Substitutions in a nanobody against a dihydrodipicolinate synthase family protein

The target, a dihydrodipicolinate synthase family protein from Eubacteriales (possibly one domain of it): MNTEFIKGIIVPILTPVDKNEVIDEGKMRKQVDFVIDGGFSGILAFGSNGEFYMTEEDEMMKALKIMLNHASGRVPVYMGIGAISTKKCIRIAKAAAAAGADGISVLQPMFLKPTEEELYLHFKRIADAVSDTPMLLYNNPG

The starting nanobody: QVQLQESGGGLVQPGGSLRLSCAASGTIVSLSLMGWYRQAPGKERELVASISRAGRIYYAESVEGRFTISRDNVKNTLYLQMNSLKPEDTAMYYCRDLFTQSWGQGTQVTVSS

Predicted structure:
């Protein structure tokens, strides 16, 4: 068997907007096509803390649904969840799971310095709330 | 980690049927997006069909209408029902967990007269 596989690169996609800051679905679909045609292993929506914090929840779900519909199961689409309160992370994670996200990528809180126990409880509570959706723990050195 | 084991391949005449199975096991068995891929001699692996946990299904154009993907989340098993088989369906068929990027070892399907 040939063991030469394309390495599993998950490509973060920024949400393109027009001059009125409305989601540009056409450009978004082209970005999804680029990932699929390039043989990459997945798409990460809102993997940038800046974008996550600056985007309203309803716009994030709209973008996620566009990506999911266009990818159509050809690659996984993950929802990035920035470092905010555990309660807000759970709400957004549940919304992403309900929209059909293939996974959740949770960034640890970088501007807060939680104890190891507090960090564990943060991730555990999120994971328990969306137990049917796989979760990645993302550590961004900052 | 997830471990994947395919079965159900074999030799079949054109127009025949086969049902492939992929049993998933391991310490973490949380199947999200699962897929069947195939690799014919001298060709690259190609996605044949996928099914998400939410039930979203994709088929490659070459198999749509002839193949049916399904999953049993209780048994952690992925299936591919292959009907109206053609010689061009001859390939090694692989199960893949697209979340863990794990592959099975494959099962051979040969369609010949």

Nothing was measured at the bench: all structures and effects on binding were computed. Numbering runs sequentially along each chain and follows no antibody scheme.

The site consisted mostly of target loops. The nanobody covered the stretch from S72 to P76, with helix residue L68 and strand residue Y78 nearby, and reached across D102 to D132 and P134. Its hydrogen bonds went to the target's backbone, at G73, D102 and D132.

Step 1. A54D and F99L were made together. In CDR2, A54 had grazed target G100; in CDR3, F99 had rested against target Y78, P134 and L136. The pair was predicted to benefit binding and became the parent sequence, the base for further substitutions. D54 still only grazed target G100, while L99 kept target Y78 and P134 and traded L136 for P76 and D102. Leucine may have fitted better between the prolines, though neither substitution was tested alone.

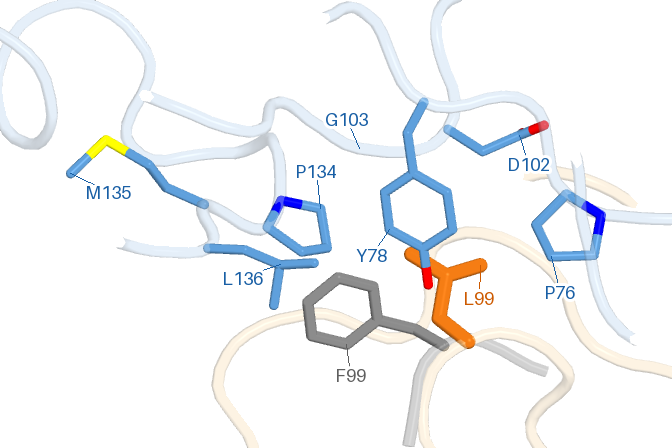
F99L, with the old side chain gray, the new one orange, and target residues including P76, Y78, D102 and P134 blue. Each close-up shows one of several predicted models, with close polar atoms joined by dashes; the discussion ignores those that don't recur across predictions.

Step 2. L33G removed a CDR1 side chain that had lain against target G73, P76 and D102. In sum, the prediction was a large setback. The variant could not be placed reliably on the target, suggesting that the leucine supplied important nonpolar packing at the center of the site.

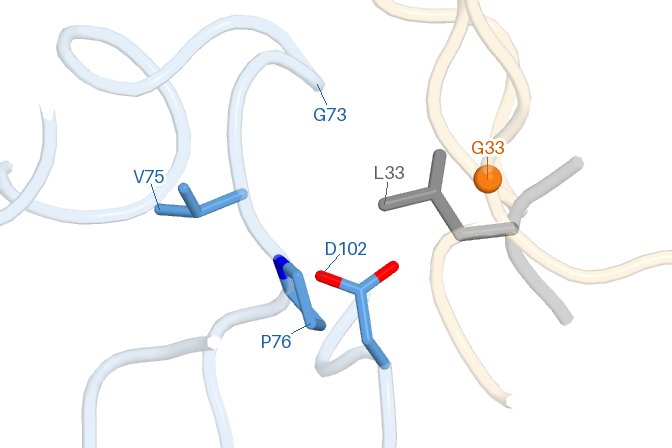
L33G beside target G73, V75, P76 and D102.

Step 3. D54Y, I57V and L98Y came next. D54 had brushed target G100, I57 had no lasting contact, and L98 had leaned on target P76. In silico, affinity fell far below that of the parent sequence. No dependable binding geometry emerged. Either tyrosine might have crowded the interface, but their effects could not be separated.

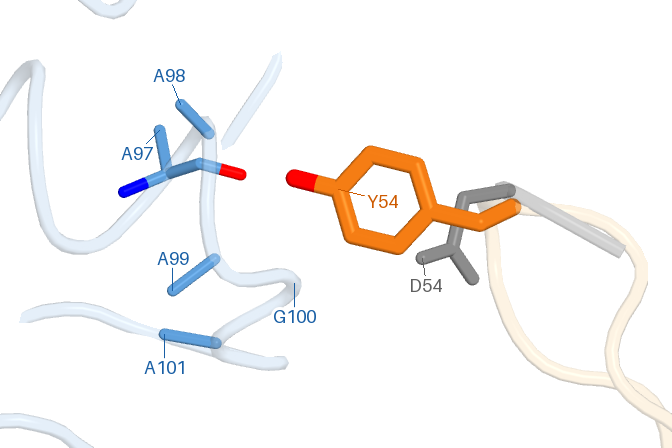
D54Y, overlaid on the earlier design's pose, near target A97 to A101.

Step 4. L33R put a charged side chain where leucine had met target G73, P76 and D102. It was predicted to be highly detrimental to binding, and the complex was left undefined. Taken with the glycine result, this suggested that the position needed both bulk and nonpolar character.

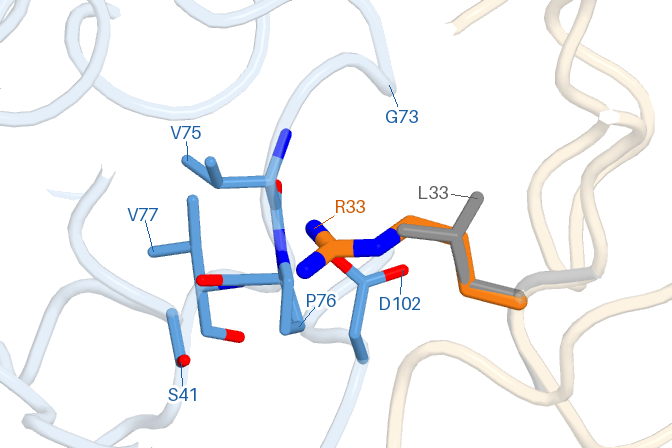
L33R, overlaid on the earlier design's pose, near target G73, P76 and D102.

Step 5. S32N, R53V and L98D were combined. S32 had hydrogen-bonded to the backbone of target D102 and touched P134, R53 had skimmed target D132, and L98 had covered target P76. The computed verdict was a large setback, with no trustworthy placement. Aspartate would plausibly pay to shed its water against a proline ring, although the other substitutions could also have hurt.

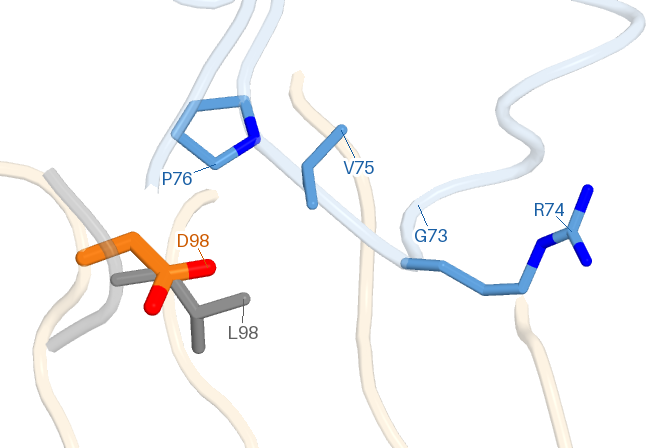
L98D, overlaid on the earlier design's pose, near target G73 to P76.

Step 6. S30R, L31I and Y58F spanned CDR1 and CDR2. S30 had bonded to the backbone of target D132 and touched P134, L31 had no stable partner, and Y58 had lain against target R74. Modelled affinity improved, and all three were carried forward. R30 bonded to the backbone of target S131, I31 lightly met target D132 and P134, and F58 rested on target S72. Binder R53 gained hydrogen bonds to the backbone of target A97 and A101, while binder S32 lost its contacts. The gain may have come from this broader resettling.

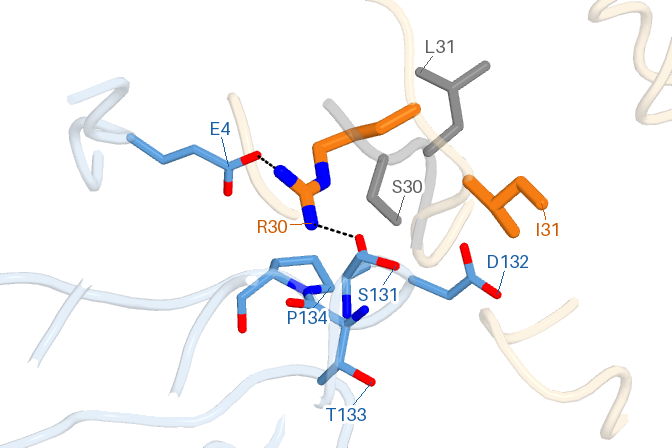
S30R and L31I beside target S131, D132, T133 and P134.

Step 7. R56H replaced a CDR2 arginine that by then formed a salt bridge with target D102 and a hydrogen bond to the backbone of target G100. Applied to this binder, it was predicted to harm binding severely. No clear pose was found; histidine, shorter and mostly uncharged, probably lacked the reach to stand in for arginine.

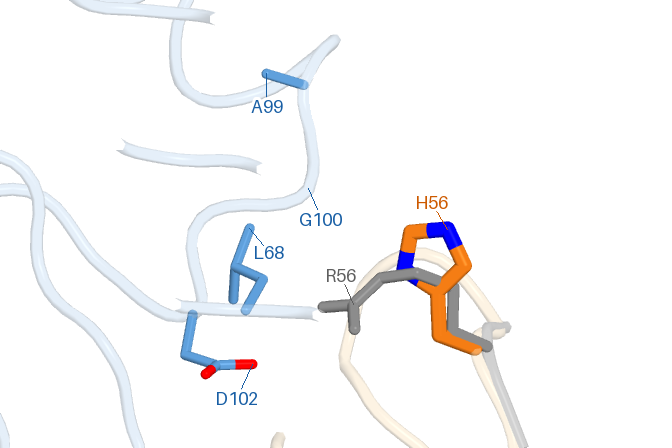
R56H, overlaid on the earlier design's pose, near target L68, G100 and D102.

Step 8. S50R enlarged a serine that had hydrogen-bonded to the backbone of target G73. The prediction amounted to a major setback. The nanobody's position became uncertain, perhaps because so close an approach to the target's backbone left no room for arginine.

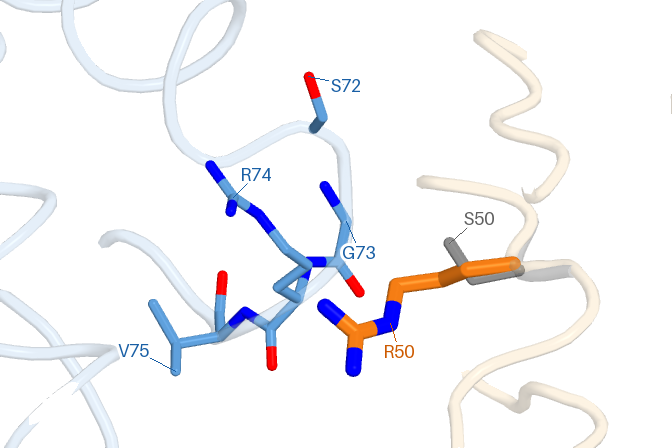
S50R, overlaid on the earlier design's pose, near target S72 to V75.

Step 9. I28T altered a CDR1 residue with no persistent target contact. In silico, affinity improved over the parent sequence, and T28 was kept. It too stayed clear of the target, but R30 gained a salt bridge with target D132, and I31 settled against that same aspartate. Contacts from R30 to target P134 and R53 to target T133 were lost. The effect was presumably indirect, through the shape of CDR1.

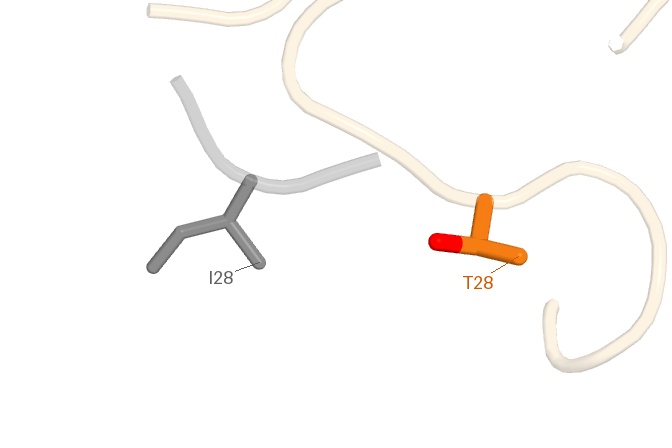
I28T, with the old binder laid onto the new pose and no target residue close enough to draw.

Step 10. D54A, G55L and T100R followed. D54 had only skirted target G100, and binder G55 and T100 had no regular contacts. The set was predicted to be beneficial and entered the parent sequence. Binder R100 lay against target E4 and formed a salt bridge with it, and the restored A54 sat against target G100. R56 left target G100 and D102 for L68, S72 and a hydrogen bond to N69. The new charge pair was a plausible contributor, but it was not isolated.

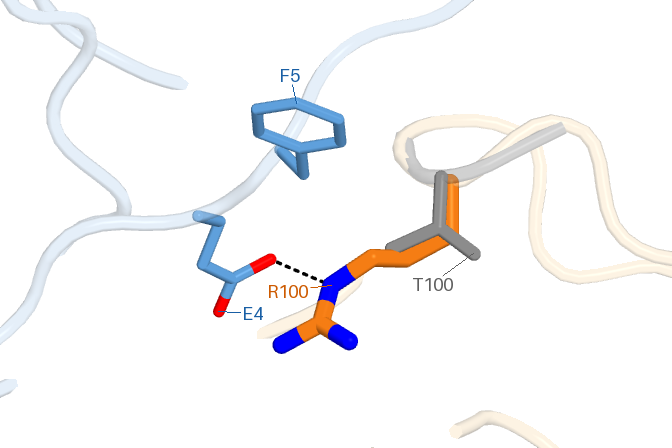
T100R beside target E4 and F5.

Step 11. I31K, R56G and R100G were introduced together. I31 had touched target D132, R56 had engaged target L68, N69 and S72, and R100 had paired with target E4. Overall, the prediction was a large setback. K31 stayed against target D132 and bonded to the backbone of S131, but neither glycine held the target. Losing the arginines probably outweighed anything lysine added.

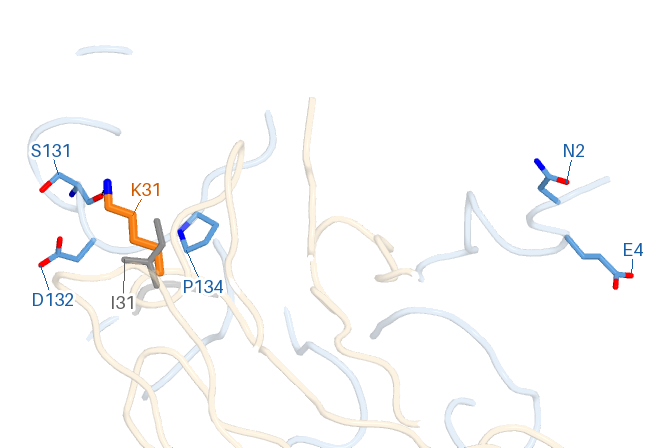
I31K beside target E4, S131, D132 and P134.

Step 12. S52V and R100S changed a serine in glancing contact with target D102 and the arginine paired with target E4. Computed affinity declined steeply relative to the parent sequence. With no reliable complex to inspect, loss of the salt bridge was a reasonable suspect, as was placing valine near an aspartate.

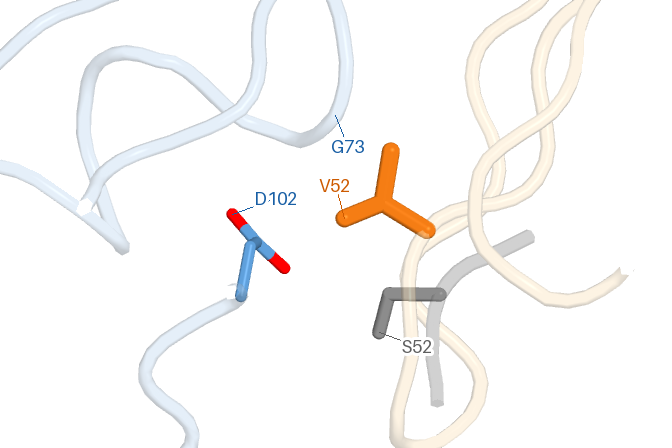
S52V beside target G73 and D102.

Step 13. S50A, R56N and L98K were combined. S50 had bonded to the backbone of target G73, R56 had met target L68, N69 and S72, and L98 had covered target P76. The combination was predicted to be detrimental to binding. A50, lacking the hydroxyl, only brushed target G73, and N56 lost touch with the target. K98 moved to target R74 and bonded to its backbone, while binder Q101 lost its packing against target S41. The new bond apparently did not repay these losses.

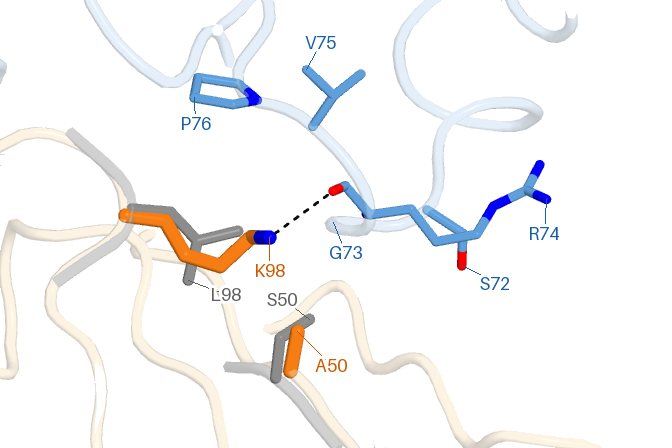
L98K and S50A beside target S72 to P76.

Step 14. R56Y, R100E and Q101L came together. R56 had contacted target L68, N69 and S72, R100 had paired with target E4, and Q101 had touched target K7 and hydrogen-bonded to S41. The modelled result was a large setback. Y56 preserved the contacts with target L68 and N69, but E100 disengaged and L101 met only target G8. CDR1 also shifted, losing its contacts with target D132. Repulsion between binder E100 and target E4 may have contributed.

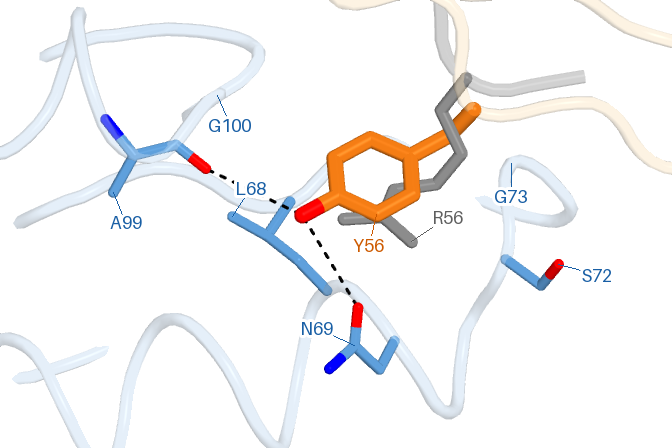
R56Y beside target L68, N69 and S72.

Step 15. I31Y and R100D replaced the residues lying against target D132 and E4, respectively. In silico, affinity dropped far below that of the parent sequence, and no convincing arrangement emerged. An acid facing target E4 again seemed unfavorable, though the tyrosine's bulk could have mattered too.

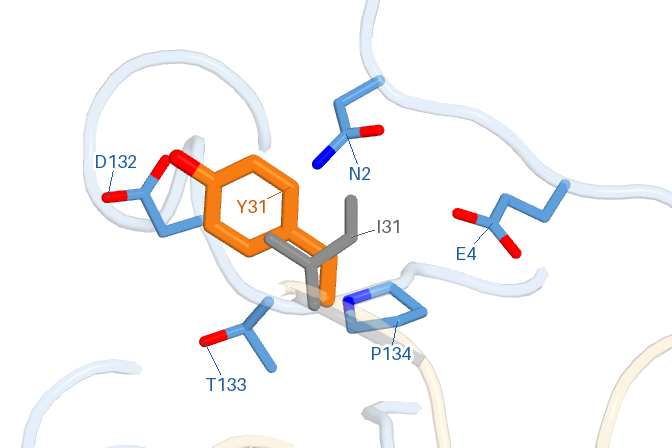
I31Y, overlaid on the earlier design's pose, near target E4, D132 and P134.

Step 16. L33G, L99I and R100S were made at once. L33 had covered target G73 and P76, L99 had spanned target P76 and P134, and R100 had paired with target E4. Together they were predicted to weaken binding greatly. G33 and S100 made no lasting contact, and I99 touched target Y78 instead of the prolines. CDR1 lost its hold on target D132, and R53 its bond to target A97. Given step 2, L33G alone might have accounted for the decline.

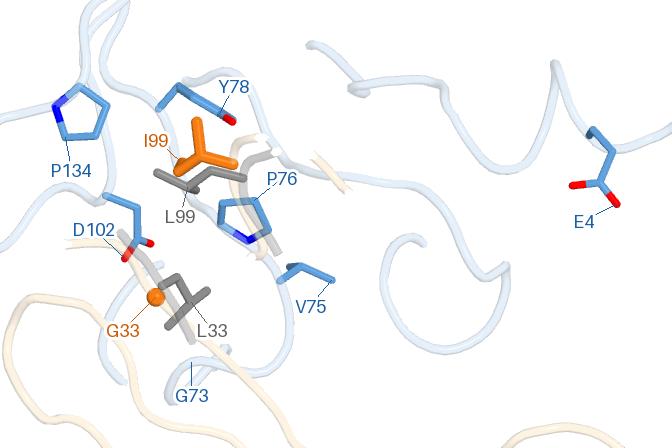
L99I and L33G beside target G73, P76, Y78 and P134.

Step 17. S50Q and F58N changed the serine bonded to the backbone of target G73 and the ring resting on target S72 and R74. The prediction came out as a large setback. Q50 touched target G73 without the hydrogen bond, and N58 bonded to the backbone of target S72. Both position 58 and framework L47 lost target R74, and R56 swung from target L68 and N69 back to D102. Extra bulk at 50, loss of the ring at 58, or both may have unseated this edge of the interface.

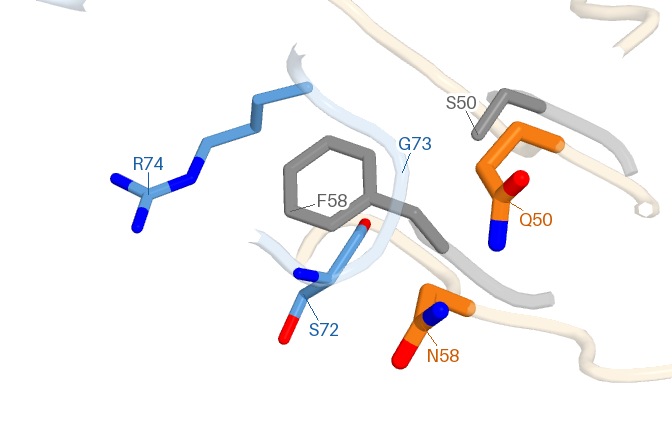
F58N and S50Q beside target S72, G73 and R74.

The best design was the one from step 10, predicted to bind far better than the starting nanobody. It carried I28T, S30R, L31I, G55L, Y58F, F99L and T100R, with position 54 back at alanine.

Its sequence: QVQLQESGGGLVQPGGSLRLSCAASGTTVRISLMGWYRQAPGKERELVASISRALRIFYAESVEGRFTISRDNVKNTLYLQMNSLKPEDTAMYYCRDLLRQSWGQGTQVTVSS

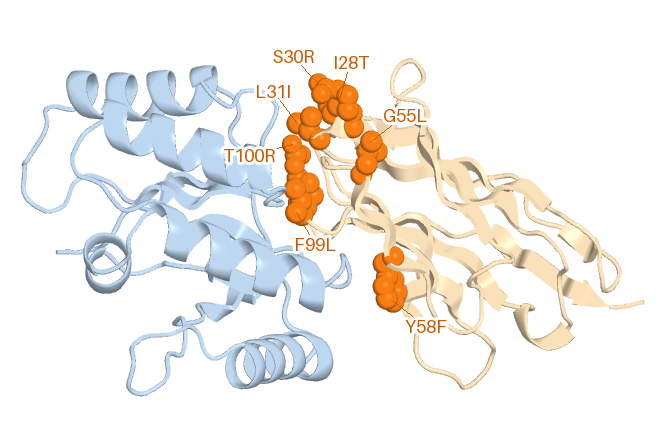
The final complex, with the target pale blue, the binder pale orange, and side chains differing from the start as orange spheres.

Against this target, the predictions favored a nonpolar center: binder leucines 33, 98 and 99 around target P76, with binder L47 and F58 against target R74. They also favored hydrogen bonds to the target's backbone, from a small serine at 50 to target G73 and from a long arginine at 53 to target A97 and A101.

Around that center they favored long polar side chains: R30 paired with target D132, R100 with target E4, R56 reaching target L68, N69 and S72, and Q101 bonded to target S41. Compact I31 and A54 filled in against target D132 and G100, and threonine at 28 helped without touching the target.

The clearest evidence concerned binder positions 28, 33, 50 and 56, which were each changed alone; the rest came from combined substitutions and modelled contacts. The predictions argued against removing or charging the side chain at 33, enlarging 50, or replacing the arginine at 56. More tentatively, they disfavored giving up the leucine at 98 or the positive charge at 100.